# Edits to a minibinder against a polymerase beta nucleotidyltransferase domain

The target is a polymerase beta nucleotidyltransferase domain-containing protein from Campylobacterales.

Target sequence: MPILSQRQILEYLSEIKPQLKKDGINGIGLFGSYADGYADENSDIDIVVLADKEKFLYRLHAFKALDYLDQLKNKISKHFNKPVDICDFYSKQEIEKSKIVKGAIYV

Starting minibinder sequence: GMYRLRVKRRGRTYEFEVPASALKGVPNFEEREIVFDYDKPDYNLSEELVDAIGEVFYDYLRRERKAR

Predicted structure:
């Protein structure tokens, strides 16, 4: 079985990004071990999203926004057959303050 | 004042406290606890209250992720 690579993940994120932008997700990126180059067969896929607060929360109520993020997580997880975590932010300033998503690679 | 929220969603129960100002649409509650089950919604609650609960719950979950 081929080992899942950073490139494979970034290609998939690029493929789904246009639909995510229609839904109010302005950015999507990869962080964690796959972005840092230390991933192994037991590593989770760590995804960061930058959401448009106006489009995402106003178009979707908060519970439905949570449902959307759960569905996105499950979609990526099913595609790669690996656990996925999503961290969502509403501004670049929020992302820059975060130690968790440092070094993320955005598509 | 502070309200204690108990939110149930997808088989998990979450308990946390919020200031009363964060819950727009909440009438003067004699009890300081609000229970909301998203798995079995009670549509007697106002839409405004449900939206407010959702916002504080979403914010709570985001903080929990960042605390990891």
């Amino acid at each position: 079985m081929p080992i899942l690579s950073q490139r494979q993940i970034l290609e998939y994120l690029s493929e789904i990004k246009p639909q995510l932008k229609k839904d109010g997700i302005n950015g999507i990126g990869l962080f964690g071990s796959y972005a840092d180059g230390y991933a192994d067969e037991n590593s989770d896929i760590d995804i960061v999203v930058l959401a448009d607060k106006e489009k995402f929360l106003y178009r979707l109520h908060a519970f439905k926004a949570l449902d959307y993020l759960d569905q996105l997580k499950n979609k990526i997880s099913k595609h790669f057959n690996k656990p996925v975590d999503i961290c969502d932010f509403y501004s670049k300033q929020e992302i820059e303050k975060s130690k968790i998503v440092k070094g993320a690679i955005y598509v | 004042g502070m309200y204690r929220l108990r939110v149930k969603r997808r088989g998990r129960t979450y308990e946390f406290e919020v200031p009363a100002s964060a819950l727009k649409g909440v009438p003067n509650f004699e009890e300081r606890e609000i229970v909301f089950d998203y798995d079995k919604p009670d549509y007697n609650l106002s839409e405004e209250l449900v939206d407010a609960i959702g916002e504080v719950f979403y914010d709570y979950l985001r903080r929990e992720r960042k605390a990891r």

The structures and outcomes described here are all predictions from a model, and none has been tested experimentally.

1. Carrying I53Y, the binder is predicted to attach to the target far less firmly. I53 sits in the binder's helix and rests against the ring of target F63. With tyrosine there, the model cannot place the binder with confidence, so there are no new contacts to read. A plausible reason is that a larger ring with a polar tip does not fit the space that isoleucine fills. The starting design remains the running best.

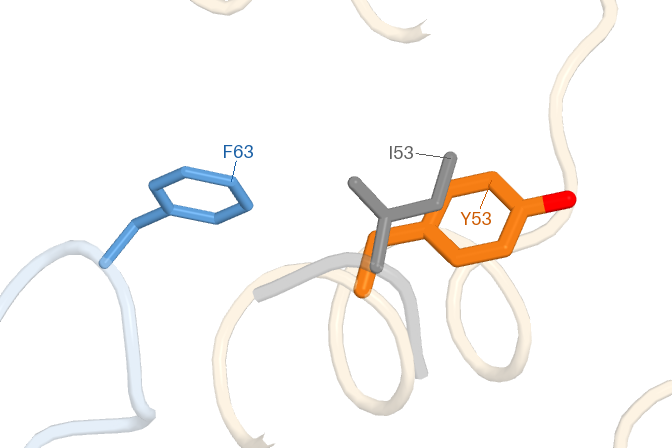
Close-up of I53Y beside target F63, with the old side chain in gray, the new one in orange and the target in blue. In every panel, a dashed line is a polar contact in that particular model; the discussion ignores those that don't recur across predictions.

2. The binder carrying V50F outperforms the running best in predicted binding. Valine, about a helical turn before binder I53, only grazes target F63, whereas phenylalanine reaches far enough to pack against it. Binder D51 loses its hydrogen bond and packing with target H61, and binder R62 its packing against target D88, but the meeting of two aromatic rings apparently outweighs those losses. V50F is carried forward.

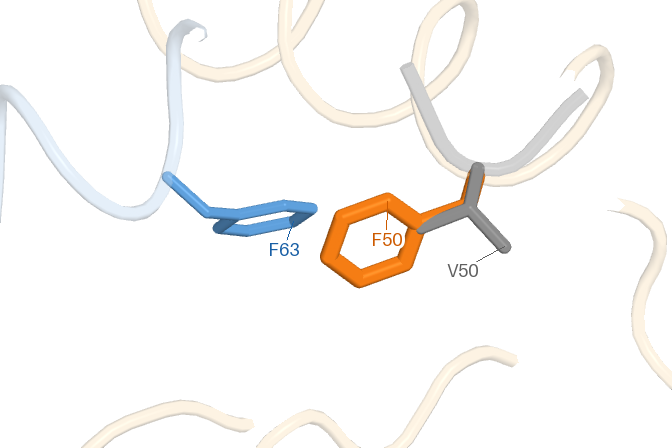
Close-up of V50F beside target F63.

3. For the L61I variant, the computed strength of binding shrinks sharply. L61, farther along the binder's helix, lies against target L66, and the isoleucine variant yields no reliable bound arrangement. The two side chains are equal in size and similarly hydrophobic, which points to shape. Isoleucine branches next to the backbone, where it may sit less easily in a helix and fail to reproduce leucine's fit. The running best keeps L61.

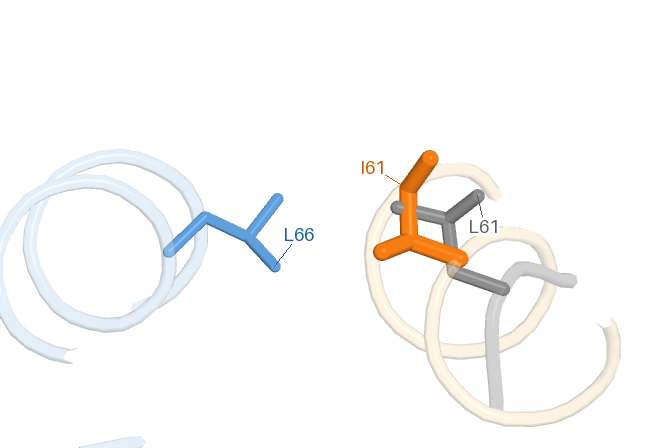
Close-up of L61I beside target L66.

4. Under Y58K, predicted binding to the target is far worse. From the binder's helix, Y58 contacts target L57, A62, L66, D88 and Y90, and hydrogen-bonds to the last two. Lysine might in principle pair with target D88, but the model finds no convincing way to dock this variant. The site probably needs the combination that tyrosine offers, a broad ring for the nonpolar surface and a hydroxyl for the polar groups beside it. Y58 stays.

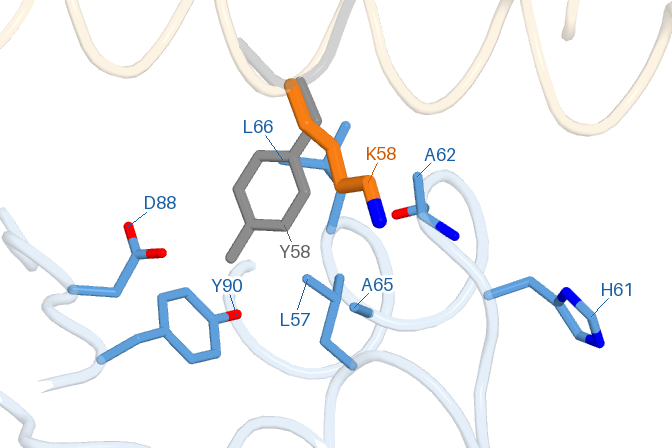
Close-up of Y58K, laid onto the earlier design's pose, with target L57, H61, A62, A65, L66, D88 and Y90.

5. Modelled binding under F50S is severely impaired. The edit removes the ring that the binder's helix now presents to target F63, and the binder's placement becomes uncertain. Serine is small and polar, so it presumably offers even less to that aromatic surface than the original valine. The running best retains F50.

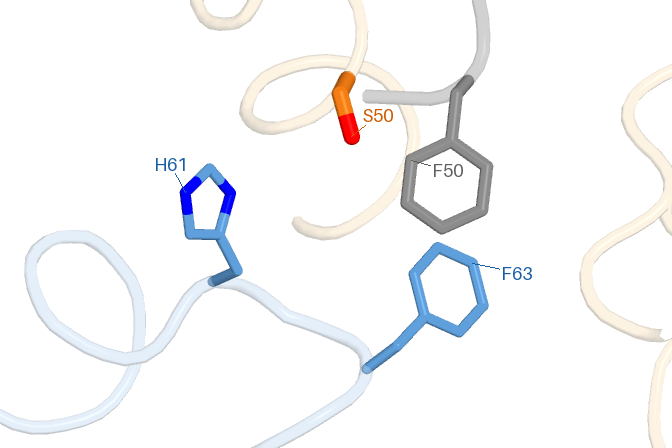
Close-up of F50S with target H61 and F63.

6. Carrying K66E, the binder is expected to attach far more firmly. In the running best, K66 lies near the end of the binder's helix and forms a salt bridge with target E94. Glutamate gives up that bridge, settles against target F89, S98 and I100, and hydrogen-bonds to S98. Its neighbor, binder R65, also gains contact with target F89. The likely reading is that a closer fit against these target loops is worth more than the original charge pair. K66E joins V50F in the running best.

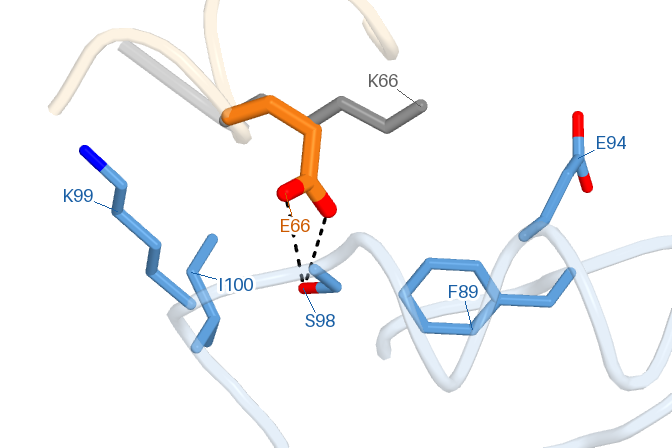
Close-up of K66E with target F89, E94, S98, K99 and I100.

7. The binder carrying R9W falls far short of the running best in predicted binding. R9, on the binder's first strand, forms salt bridges with target D67 and D70, lies along target L66 and hydrogen-bonds to that residue's backbone. Tryptophan still makes contact, touching target F63, L66 and D70 and hydrogen-bonding to D67, but the salt bridges and the backbone bond are gone. Elsewhere, binder D51 gains contact with target H61, while binder R65 leaves target F89. Aromatic bulk seems a poor substitute for a positive charge beside these aspartates, and R9 stays.

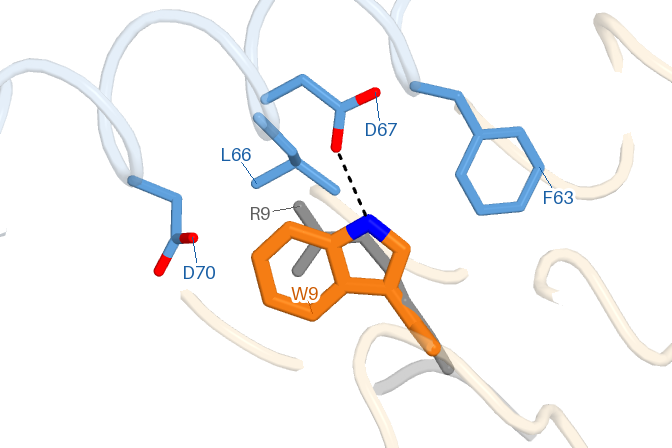
Close-up of R9W with target F63, L66, D67 and D70.

8. For the F50V variant, the predicted strength of binding shrinks. This puts the original valine back in the binder's helix, now with E66 present, and again it hardly reaches target F63. Binder V7 and D51 pick up contacts with target F63 and H61 respectively, but binder Y58 loses its hydrogen bond to target Y90 and binder R62 its salt bridge with target D88. Phenylalanine thus beats valine in both backgrounds, consistent with its ring filling a gap beside F63. F50 is kept.

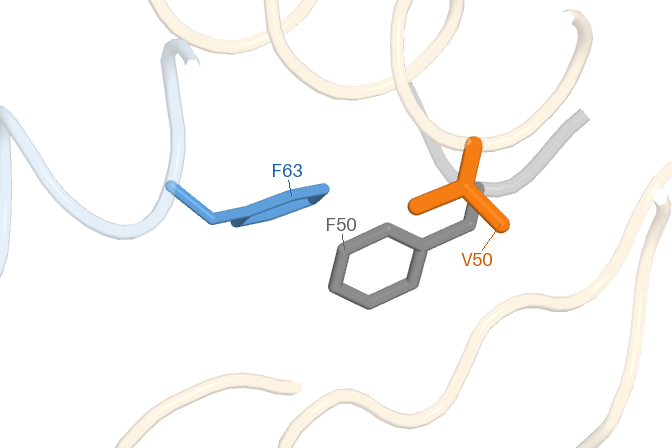
Close-up of F50V beside target F63.

9. Under R10N, computed binding is essentially unaffected. R10, in the loop after the binder's first strand, makes salt bridges with target D67 and D70 and leans on D70. Asparagine offers only a hydrogen bond to D70. The loop's charge may be dispensable because binder R9 already engages the same aspartates. With no clear gain, the running best keeps R10.

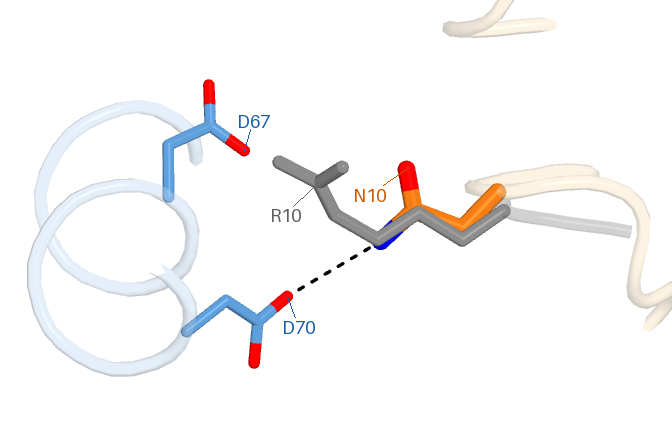
Close-up of R10N with target D67 and D70.

10. Predicted binding under E66V is impaired. From the end of the binder's helix, glutamate contacts target F89, S98 and I100 and hydrogen-bonds to S98, while valine merely brushes I100. Binder R65 also loses its contact with target F89. Although this patch is partly hydrophobic, valine is probably too short to cover it, and its side chain cannot form the hydrogen bond. This also suggests that the gain from K66E involves more than removing a positive charge. E66 stays.

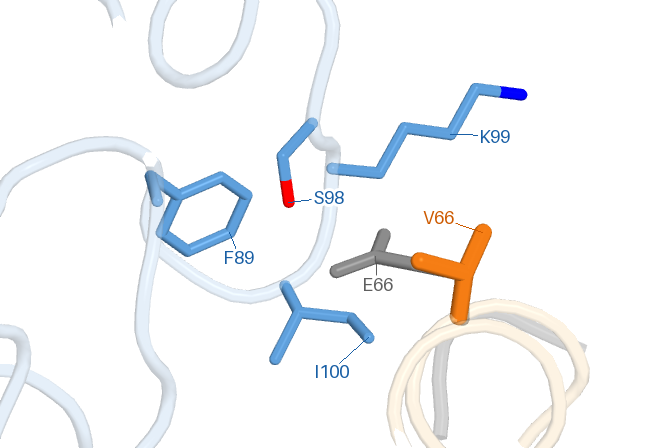
Close-up of E66V with target F89, S98, K99 and I100.

11. Carrying F36Y, the binder is predicted to attach with about equal firmness. Either ring at this position on the binder's third strand rests against target F63, so the added hydroxyl appears to be accommodated without disturbing the packing. Binder Y38 gains a hydrogen bond to target K64, though with no evident benefit overall. The edit is not carried forward.

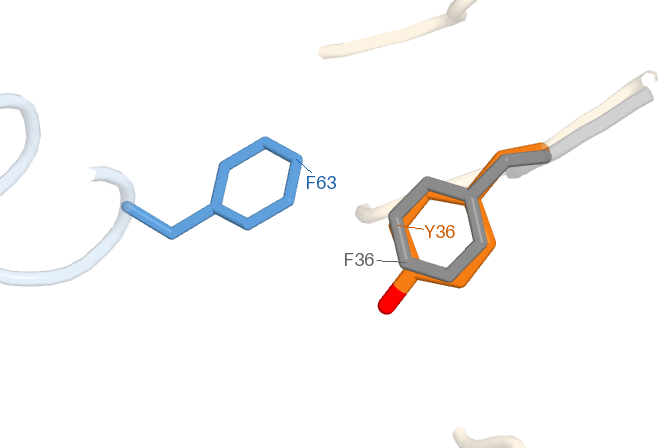
Close-up of F36Y beside target F63.

12. The binder carrying E55Q roughly matches the running best in modelled binding. E55, in the binder's helix, only skims target A62, and glutamine makes similarly faint contact with target L57 and A62. Binder D51 also comes to rest against target H61. Position 55 seems to lie at the margin of the interface, where removing the charge matters little. The running best is unchanged.

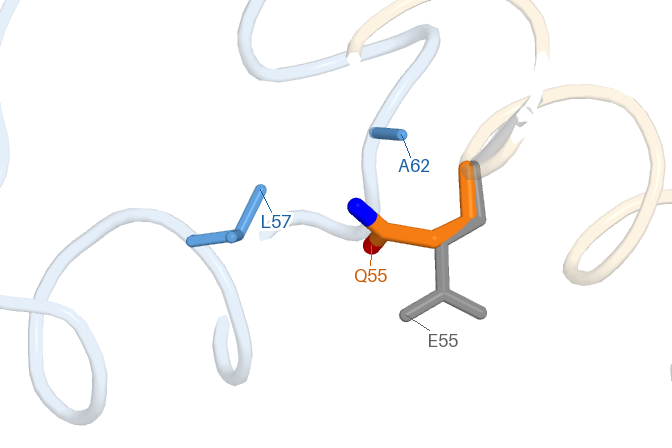
Close-up of E55Q with target L57 and A62.

13. For the A67L variant, the expected strength of binding drops steeply. Neither alanine nor leucine at this end of the binder's helix makes a lasting contact with the target. The one contact lost is elsewhere, the hydrogen bond from binder R9 to the backbone of target L66. The contacts do not explain so large an effect. A67 is retained.

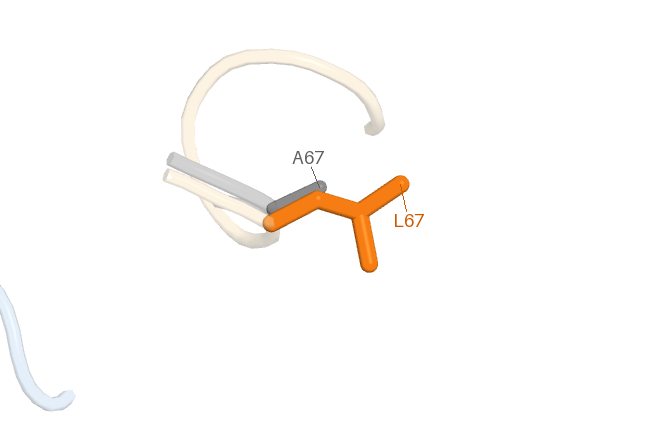
Close-up of A67L, with no target residue near enough to be drawn.

14. Under R9S, predicted binding is far worse. Arginine ties the binder's first strand to target L66, D67 and D70, and with serine the model no longer settles on a trustworthy complex. Serine has neither the reach nor the charge for those interactions. Since a large aromatic residue and a small polar one both fare badly here, arginine's long, positively charged side chain is probably what matters. R9 stays.

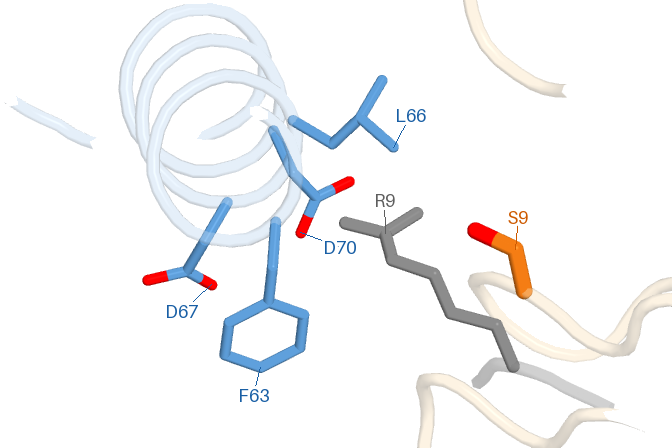
Close-up of R9S with target F63, L66, D67 and D70.

15. Computed binding under R10H is more or less preserved. Like asparagine, histidine in this binder loop trades the salt bridges with target D67 and D70 for a hydrogen bond to D70. A polar residue that reaches D70 may therefore be enough. Binder R9 and R10 pair with the same aspartates, yet only R10 tolerates the replacements tried, so a salt bridge in a model does not by itself show that a residue is needed. The running best keeps R10.

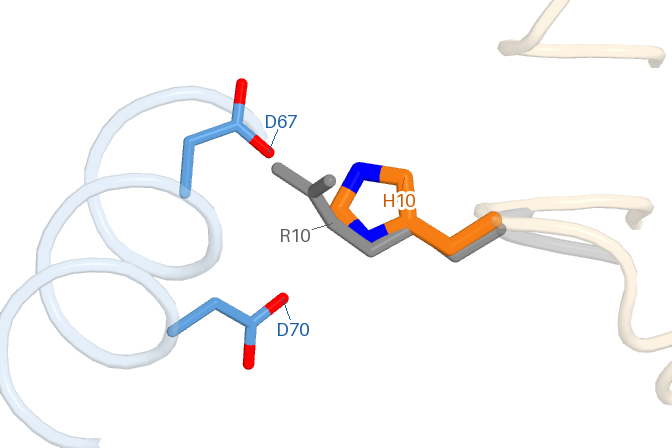
Close-up of R10H with target D67 and D70.

16. Carrying R62L, the binder is expected to attach far less firmly. R62 extends from the binder's helix to form salt bridges with target D88 and E94 while lying against target Y90. The leucine variant cannot be positioned on the target with any certainty. Leucine generally suits a helix, so the likelier trouble is that a shorter, uncharged side chain cannot pair with those acidic residues. R62 is kept.

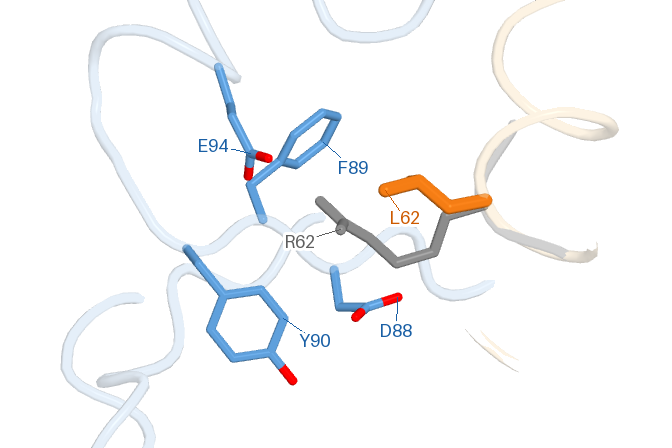
Close-up of R62L, laid onto the earlier design's pose, with target D88, F89, Y90 and E94.

The best design overall is V50F/K66E. Its predicted binding is far better than that of the starting design, and its interface is modelled with confidence.

Final sequence: GMYRLRVKRRGRTYEFEVPASALKGVPNFEEREIVFDYDKPDYNLSEELFDAIGEVFYDYLRREREAR

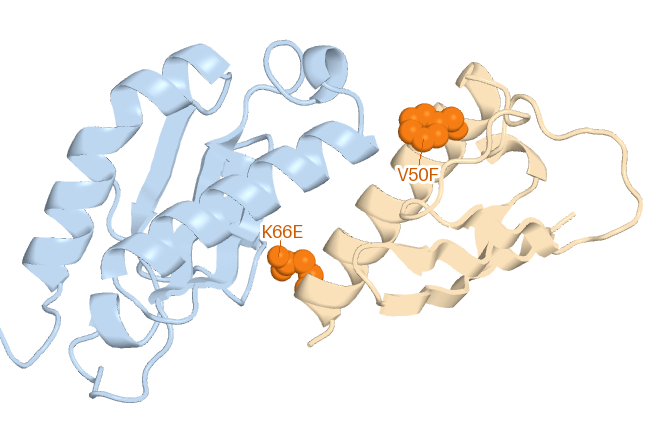
The whole final complex, with the target in pale blue, the binder in pale orange and the side chains changed by V50F/K66E as orange spheres.

The predictions favor a binder that surrounds target F63 and L66 with closely fitted nonpolar surface. Binder F36, Y38, F50, I53 and F57 gather on F63, while binder F57 and L61 cover L66, although the roles of Y38 and F57 rest on contacts alone. Position 50 does best with phenylalanine among the residues tried, and position 36 accepts phenylalanine or tyrosine. Positions 53 and 61 favor their isoleucine and leucine. Next to this cluster, position 58 favors tyrosine, which combines broad packing with hydrogen bonds to target D88 and Y90.

Around that core, the predictions favor arginine at binder position 9, facing target D67 and D70, and at position 62, facing target D88 and E94. Binder R65, which no trial edits, also pairs with D88. At binder position 66 they favor glutamate, which fits against target F89, S98 and I100 and hydrogen-bonds to S98. Binder positions 10 and 55 tolerate the polar replacements tried. The changes to avoid in the binder are shrinking position 50, placing tyrosine at 53 or isoleucine at 61, trading Y58 for lysine, giving up R9 or R62, and using lysine or valine at 66. Leucine at 67 is also disfavored, even though that position makes no steady contact with the target.